The target, an anti-anti-sigma factor from Geodermatophilus: MTRSPVPPHPPGAVWLEPGNGGVVLHLRGEVDAATVARWEQDRPSTGTDGTAQGVVVAVDASAAAFLNSTGVALLVRETDAHRRAGGRPELRNPSRAVLQVLRLTGMAGLFDVVTD
The starting binder, a nanobody (VHH): EVQLQASGGGLVQAGGSLRLSCAASGRTNRLAFMAWFRQAPGKEREFVTAIDLYLDDTSYTDSVKGRFTISRDNAKNTVYLEMNSLKPEDTAVYYCATTTDLNIIDSRALSAYDYWGQGTQVTVSS

In silico complex, binder last:
Amino acid sequence: MTRSPVPPHPPGAVWLEPGNGGVVLHLRGEVDAATVARWEQDRPSTGTDGTAQGVVVAVDASAAAFLNSTGVALLVRETDAHRRAGGRPELRNPSRAVLQVLRLTGMAGLFDVVTD
Amino acid sequence: EVQLQASGGGLVQAGGSLRLSCAASGRTNRLAFMAWFRQAPGKEREFVTAIDLYLDDTSYTDSVKGRFTISRDNAKNTVYLEMNSLKPEDTAVYYCATTTDLNIIDSRALSAYDYWGQGTQVTVSS
């Protein structure tokens, strides 16, 4: 086999955008160990109560196709500051696969799931 | 706190049809599943059907598959049960139920549901 590997679909991504009342964590594609590793290398410094850009109040999962256990851990960790402050982070437009993984890991209840 | 109101029961001949409704009120923004259970005289309350309010996945007990259809409104606070080809063994009080637990493991179990409506009687005459 001599071909350079080309992923069958774009690599996953995670990034932050400003939002109402805090920051929104955006997911795209397959959020797996490689995606999380890239996030860890590039992520803004976090304080004790959130990211350097503010507290993550929501996760936009509308472009995420897949989330493994490493991706679940990322979501829970990055939204924990909002939860500790008494909030409940939104999970926006999760795919079937994303919501099912959160249910199977027992983590779906940590979010307010919002769909259009 | 969630309140449920079941309606639409009645008397119908075998082979007939009925449509039940279950309306939720109160804090309905986190409803995860809605379900119908039934209890015939002298029997335990048993699962009939459920709908996942986020994924629209449905499940049915075997004896009603192909005859009963669960559906919901766009606001996810009312569910309907369309019952066709009714049989005398479908005679029961029908209860609707809901839960706010997004992590429930078994949507068919009585213990999965925290909020219950008053029943509505369905009687199918031979």

Proteins of the target's family help control which sigma factors are active in bacteria. Residue numbers simply count along each chain as shown, so the nanobody numbers do not follow an antibody numbering scheme. Every structure and every change in binding described here comes from a computational model's prediction, not from an experiment.

The modelled site on the target mixes charge with bare nonpolar surface. Arg96, Leu99, Arg103, Ala108 and Gly109 lie in helices, Asp112 and Val113 in a strand, and Arg88 and Gly106 in loops. The starting nanobody meets them with three loops. From CDR1, its Arg30 pairs with target Asp112 and its Phe33 lies against target Arg103. From CDR2, its Asp52 and Asp57 form salt bridges with target Arg103 and Arg96, while its Tyr54 touches Val113 and its Leu55 covers Arg96 and Leu99. From CDR3, its Leu102 rests on Ala108 and Val113, and its Asn103 reaches the Gly106 to Gly109 stretch. This nanobody is the first parent sequence.

Problem: Asn103, in CDR3 of the binder, becomes methionine: Asn103→Met. How does binding respond?

Solution: The mutation is predicted to diminish binding strongly, so the parent sequence stays. In the parent, the side chain of Asn103 hydrogen-bonds to the target's backbone at Gly106, Ala108 and Gly109 and also packs against Gly106 and Ala108. The model gives no trustworthy placement for Met103. A likely reason is that methionine, being nonpolar, cannot replace those hydrogen bonds.

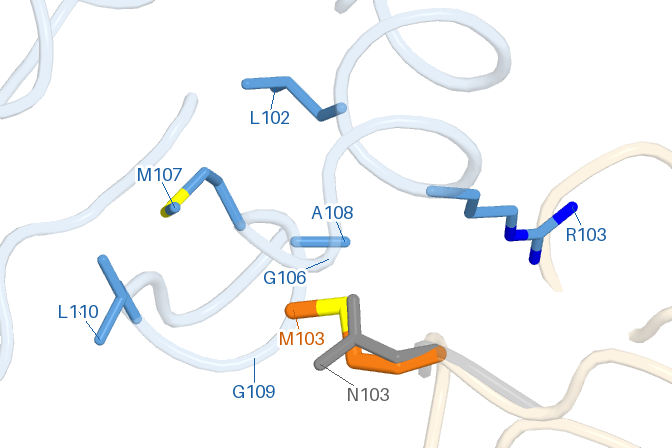
Asn103→Met laid onto the earlier design's pose, near target residues Gly106, Ala108 and Gly109, with the old side chain in gray, the new one in orange and the target's residues in blue. In every panel, a dashed line is a polar contact in that particular model; the description keeps to bonds found in a majority of the models.

Problem: The next mutant changes two neighbors in CDR3, Leu102→Glu + Asn103→Met. What does the pair do?

Solution: The predicted effect is strongly negative, and the parent sequence is kept. Besides the Asn103 contacts, the parent has Leu102 packed on target Ala108 and Val113, with its backbone hydrogen-bonded to target Arg103. Neither new side chain is placed reliably. An acidic residue probably suits the nonpolar Ala108 and Val113 poorly, but Asn103→Met is already harmful alone, so the share due to Glu102 remains unknown.

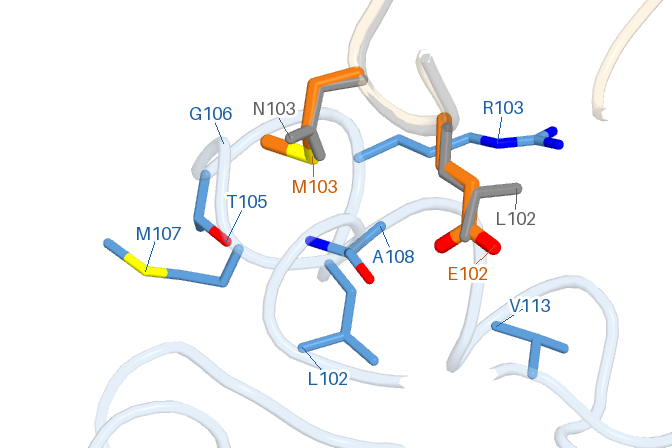
Leu102→Glu + Asn103→Met laid onto the earlier design's pose, near target residues Arg103, Gly106, Ala108 and Val113.

Problem: Now position 102 of the binder changes by itself, to a much smaller side chain: Leu102→Ala. Does size matter here?

Solution: This mutant is expected to hurt binding, and the parent sequence does not change. Leu102 had covered target Ala108 and Val113; the contacts of Ala102 cannot be read with confidence. Alanine is still nonpolar, so the plausible loss is bulk: too little side chain to cover the same patch.

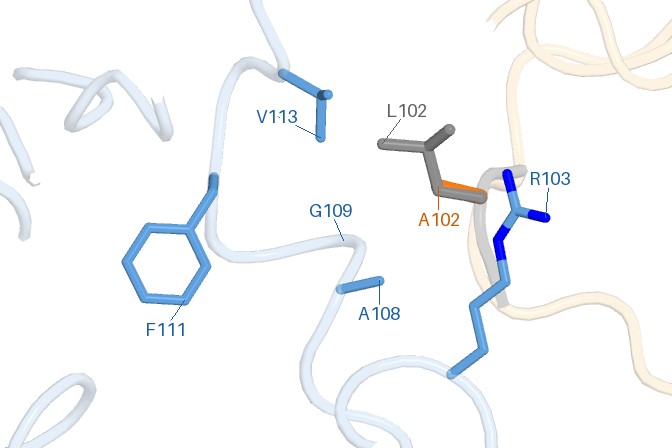
Leu102→Ala, near target residues Arg103, Ala108 and Val113.

Problem: One mutation in CDR2 and one in CDR3 arrive together, Leu55→Ser + Leu102→Tyr. Is the combination tolerated?

Solution: It is not: the pair is predicted to be very harmful, and the parent sequence is retained. Leu55 had packed on target Arg96 and Leu99, and Leu102 on Ala108 and Val113. The model is unsure where either replacement goes. Small, polar serine probably covers Leu99 less well, yet nothing here separates its effect from that of Tyr102.

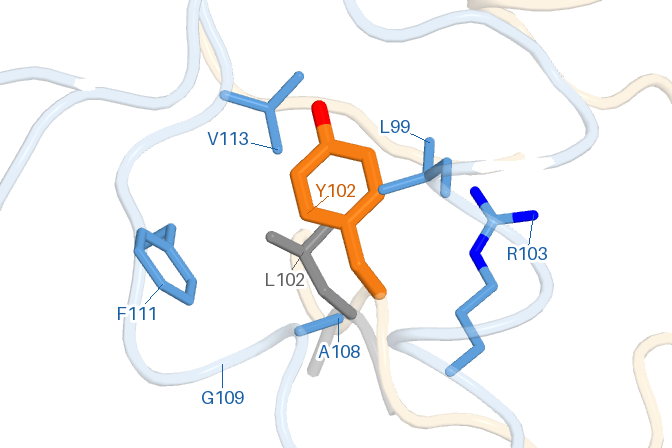
Leu102→Tyr from the double mutant, near target residues Leu99, Arg103, Ala108 and Val113.

Problem: Binder residue 55 in CDR2 sits in a neighborhood rich in arginine. What follows from giving it a negative charge, Leu55→Glu?

Solution: Binding is predicted to drop sharply, and the parent sequence remains in place. Leu55 touches both Arg96 and Leu99 of the target. Attraction to Arg96 might have been hoped for, but no dependable contact emerges for Glu55. Perhaps a charged side chain pays too much for lying next to nonpolar Leu99.

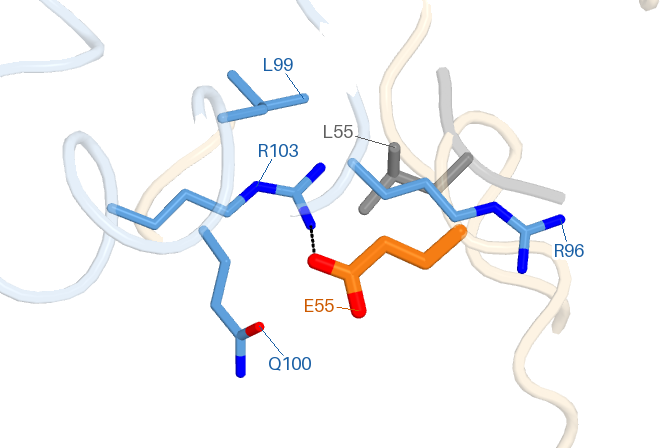
Leu55→Glu, near target residues Arg96, Leu99 and Arg103.

Problem: Next door in CDR2, an aromatic residue gives way to a small polar one: Tyr54→Asn. Help or harm?

Solution: Harm, according to the prediction, though not of the most severe kind; the parent sequence stands. Tyr54 had packed on target Val113, and Asn54 has no well-defined pose. Asparagine is smaller and more polar, which probably makes it a weaker partner for a nonpolar valine.

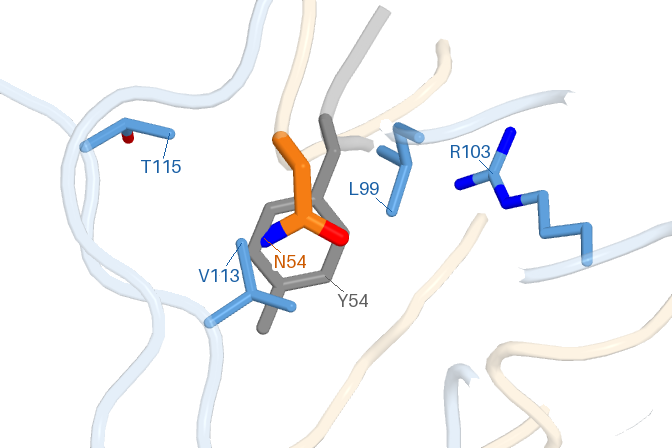
Tyr54→Asn, near target residues Leu99, Arg103, Val113 and Thr115.

Problem: The same position can also go the other way, to a larger aromatic ring: Tyr54→Trp. Is more surface better?

Solution: The predicted effect is again negative, so the parent sequence is unchanged. The tyrosine's contact with target Val113 is not replaced by anything the model shows with confidence. Tryptophan has ample nonpolar surface, so its greater bulk may be the difficulty.

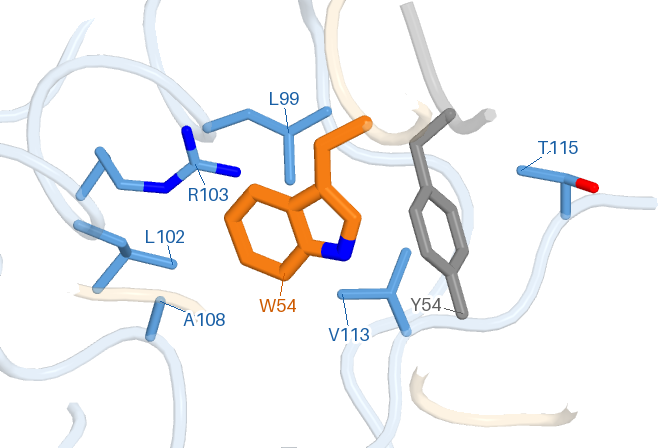
Tyr54→Trp, near target residues Leu99, Arg103, Ala108 and Val113.

Problem: In CDR1, the binder's Arg30 lies close to the target's Arg88, a like charge. Does removing it with Arg30→Trp relieve the site?

Solution: No; the mutant is predicted to bind far less well, and the parent sequence carries on. Arg30 does sit near a like charge, but it also forms a salt bridge with target Asp112, hydrogen-bonds to the backbone of Phe111 and packs on Arg88. Trp30 cannot be placed reliably. Since tryptophan is uncharged, losing the salt bridge to Asp112 is a reasonable explanation.

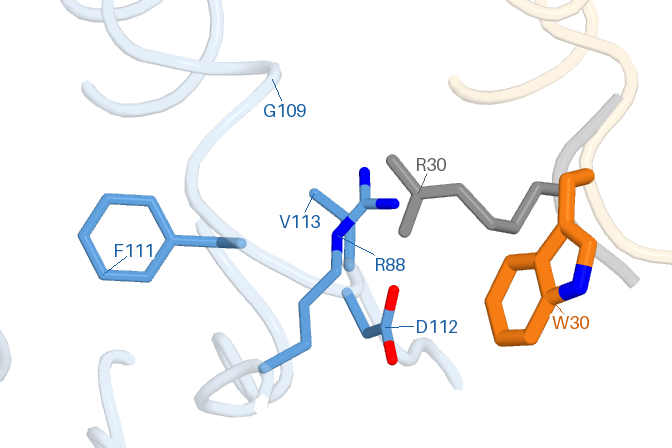
Arg30→Trp, near target residues Arg88, Phe111 and Asp112.

Problem: Asp57→Glu, in CDR2, keeps the negative charge and lengthens the side chain. Does the binder notice?

Solution: Hardly: the mutation is predicted to be harmless, leaving binding about the same, and the parent sequence is not replaced. Asp57 forms a salt bridge with target Arg96. Glu57 keeps it and also packs on Arg96, while binder Leu55 gains a contact with target Gln100. The retained charge probably explains the tolerance; the extra contacts bring no clear predicted gain.

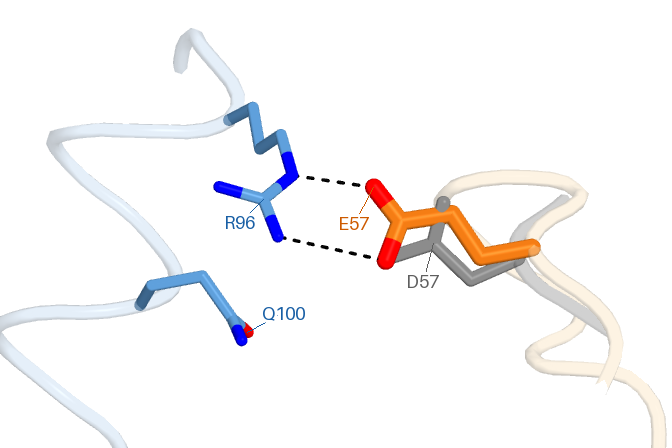
Asp57→Glu, near target residues Arg96 and Gln100.

Problem: Two adjacent CDR2 residues change at once, Tyr54→Ser + Leu55→Glu. What is the outcome?

Solution: The double mutant is expected to hurt binding badly, and the parent sequence is kept. Tyr54 had packed on target Val113, and Leu55 on Arg96 and Leu99; neither replacement has a clear position. Leu55→Glu is strongly harmful by itself, which could account for the result, so the effect of Ser54 cannot be judged.

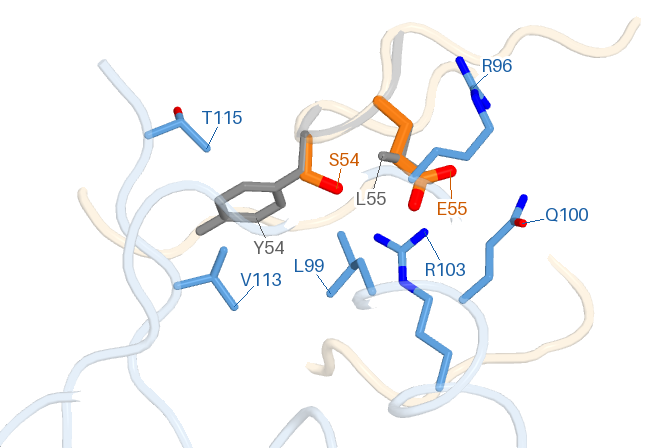
Tyr54→Ser + Leu55→Glu laid onto the earlier design's pose, near target residues Arg96, Leu99 and Val113.

Problem: Position 102 in CDR3 returns with another sizable nonpolar side chain, Leu102→Met. How does it compare with leucine?

Solution: It is predicted to boost binding, and this mutant becomes the new parent sequence. Met102 repeats what Leu102 did: its backbone hydrogen-bonds to target Arg103, and its side chain packs on Ala108 and Val113. Similar size and polarity fit with the contacts being kept, but the contacts do not show why methionine does better.

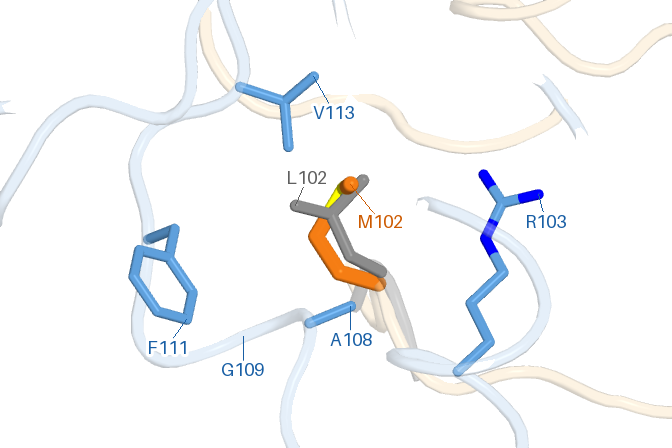
Leu102→Met, near target residues Arg103, Ala108 and Val113.

Problem: On the Met102 parent, CDR2 and CDR3 each change once more: Leu55→His + Ser107→Pro. What happens?

Solution: The predicted effect is positive, and the pair is carried forward as the parent sequence. His55 still packs on target Arg96 and Leu99. Its side chain adds a hydrogen bond to the backbone of Pro94, and its own backbone makes one to Arg96. Binder Asp57 now packs on Arg96 as well. Residue 107 has no steady contact with the target before or after. The new polar contacts of His55 may help, but the two mutations are never separated, so Pro107 could also contribute.

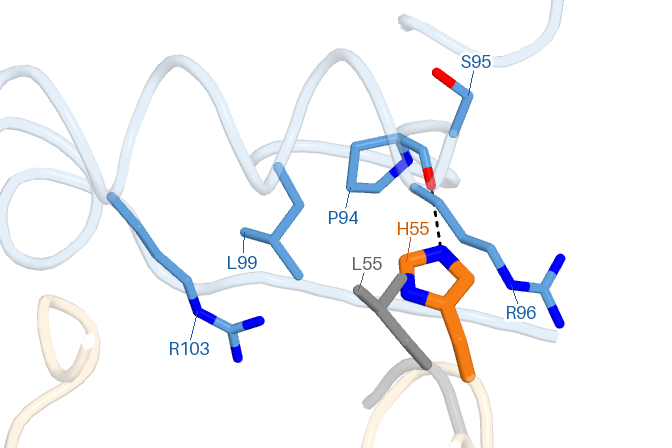
Leu55→His from the double mutant, near target residues Pro94, Arg96 and Leu99.

Problem: A CDR1 and a CDR2 mutation are now combined, Ala32→His + Tyr54→Asn. Does the improved parent absorb them?

Solution: The pair is predicted to diminish binding greatly, and the parent sequence stays as it was. In this parent, Tyr54 packs on target Leu99, Val113 and Thr115, whereas Ala32 makes only a slight contact with Arg103. Neither new residue is located with confidence. Loss of nonpolar contact at position 54 is a likely part of the cause, as Tyr54→Asn was also harmful alone in the starting design; the role of His32 is untested.

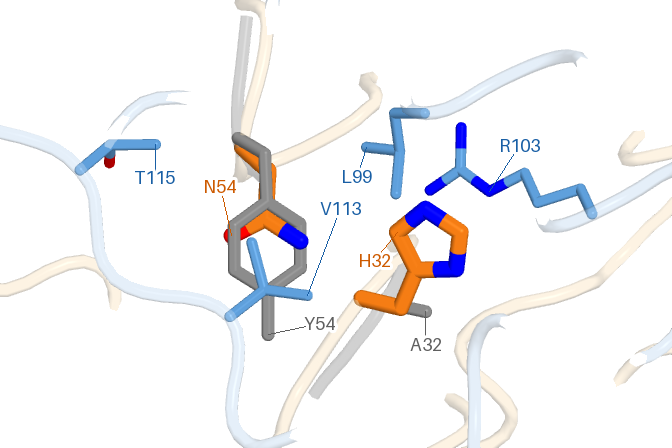
Ala32→His + Tyr54→Asn laid onto the earlier design's pose, near target residues Leu99, Arg103, Val113 and Thr115.

Problem: With histidine now at position 55 of CDR2, glutamate is tried there again: His55→Glu. Does the new background rescue it?

Solution: It does not. Binding is predicted to fall steeply, and the parent sequence remains. His55 had hydrogen bonds to Pro94 and Arg96 and packing on Arg96 and Leu99, while Glu55 has no pose worth trusting. As before, a negative charge beside nonpolar Leu99 may cost more than nearby Arg96 repays.

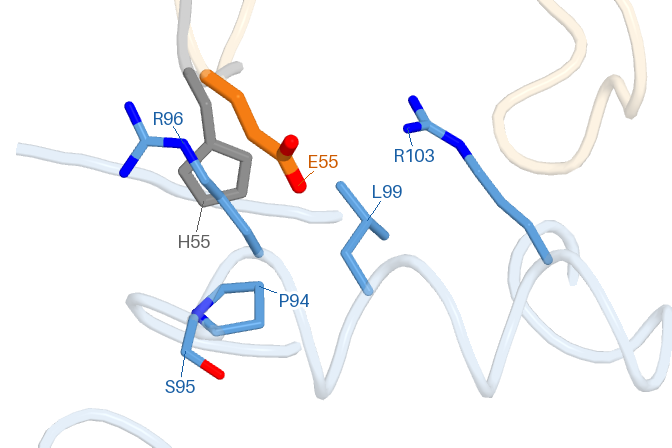
His55→Glu laid onto the earlier design's pose, near target residues Pro94, Arg96 and Leu99.

Problem: Position 54 of CDR2 loses its aromatic ring but stays nonpolar: Tyr54→Ile. Which way does binding go?

Solution: The mutation is predicted to be helpful, and the mutant becomes the parent sequence. Ile54 keeps the packing on target Leu99 and Val113 but gives up Thr115, and binder Met102 no longer packs on Gly109. The gain therefore comes without a longer contact list. A compact, wholly nonpolar side chain may simply suit Leu99 and Val113 better than a large aromatic or a polar one.

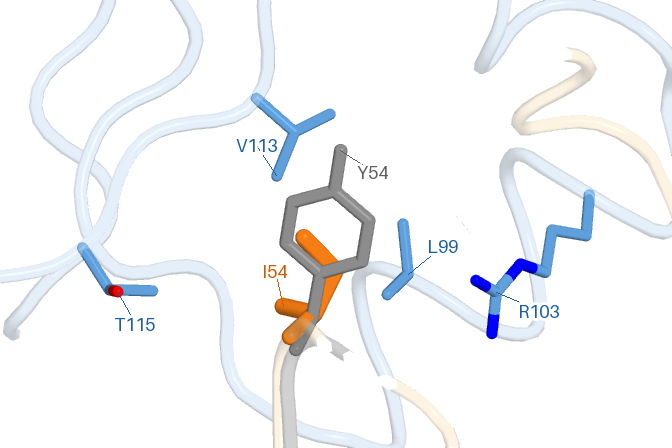
Tyr54→Ile, near target residues Leu99, Arg103, Val113 and Thr115.

The last parent sequence is the overall best, and is predicted to bind far better than the starting nanobody. It carries Tyr54→Ile + Leu55→His + Leu102→Met + Ser107→Pro: EVQLQASGGGLVQAGGSLRLSCAASGRTNRLAFMAWFRQAPGKEREFVTAIDLIHDDTSYTDSVKGRFTISRDNAKNTVYLEMNSLKPEDTAVYYCATTTDMNIIDPRALSAYDYWGQGTQVTVSS

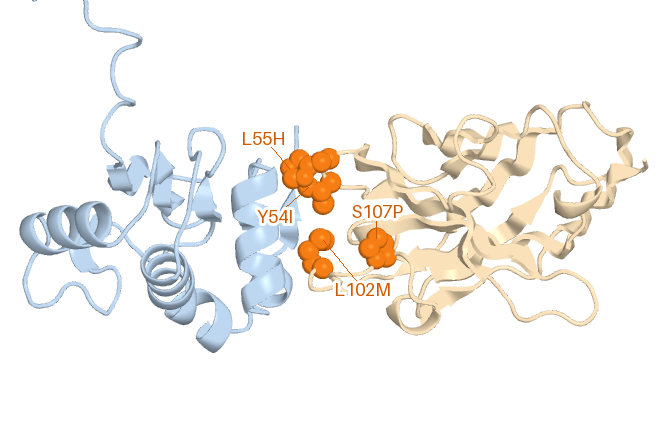
The whole final complex, with the target in pale blue, the binder in pale orange and the side chains that differ from the start shown as orange spheres.

What does this target want from a binder? The predictions favor matching its charges at the edges and covering its nonpolar surface between them. At position 30, they favor arginine, which pairs with target Asp112, over tryptophan, the only alternative tried. Position 57 needs a negative charge for Arg96, and aspartate and glutamate serve about equally well. Binder Asp52 and Phe33, both at Arg103, look useful in the model but were never varied.

Position 54 favors a compact nonpolar side chain against Leu99 and Val113; isoleucine is preferred to tyrosine, and asparagine and tryptophan fare worse than tyrosine. Position 102 favors a nonpolar side chain long enough to cover Ala108 and Val113, with methionine ahead of leucine and alanine too small. Glutamate and tyrosine at 102 appeared only in harmful pairs, so the case against them is weaker. Position 103 favors asparagine, whose side chain hydrogen-bonds to the backbone from Gly106 to Gly109; methionine there is best avoided.

Position 55 must serve Arg96 and Leu99 together. Histidine looks promising, though its gain came with Pro107 and may be shared. Glutamate is predicted to be strongly harmful there in both backgrounds, a reminder that an arginine nearby does not by itself make a place for an acid.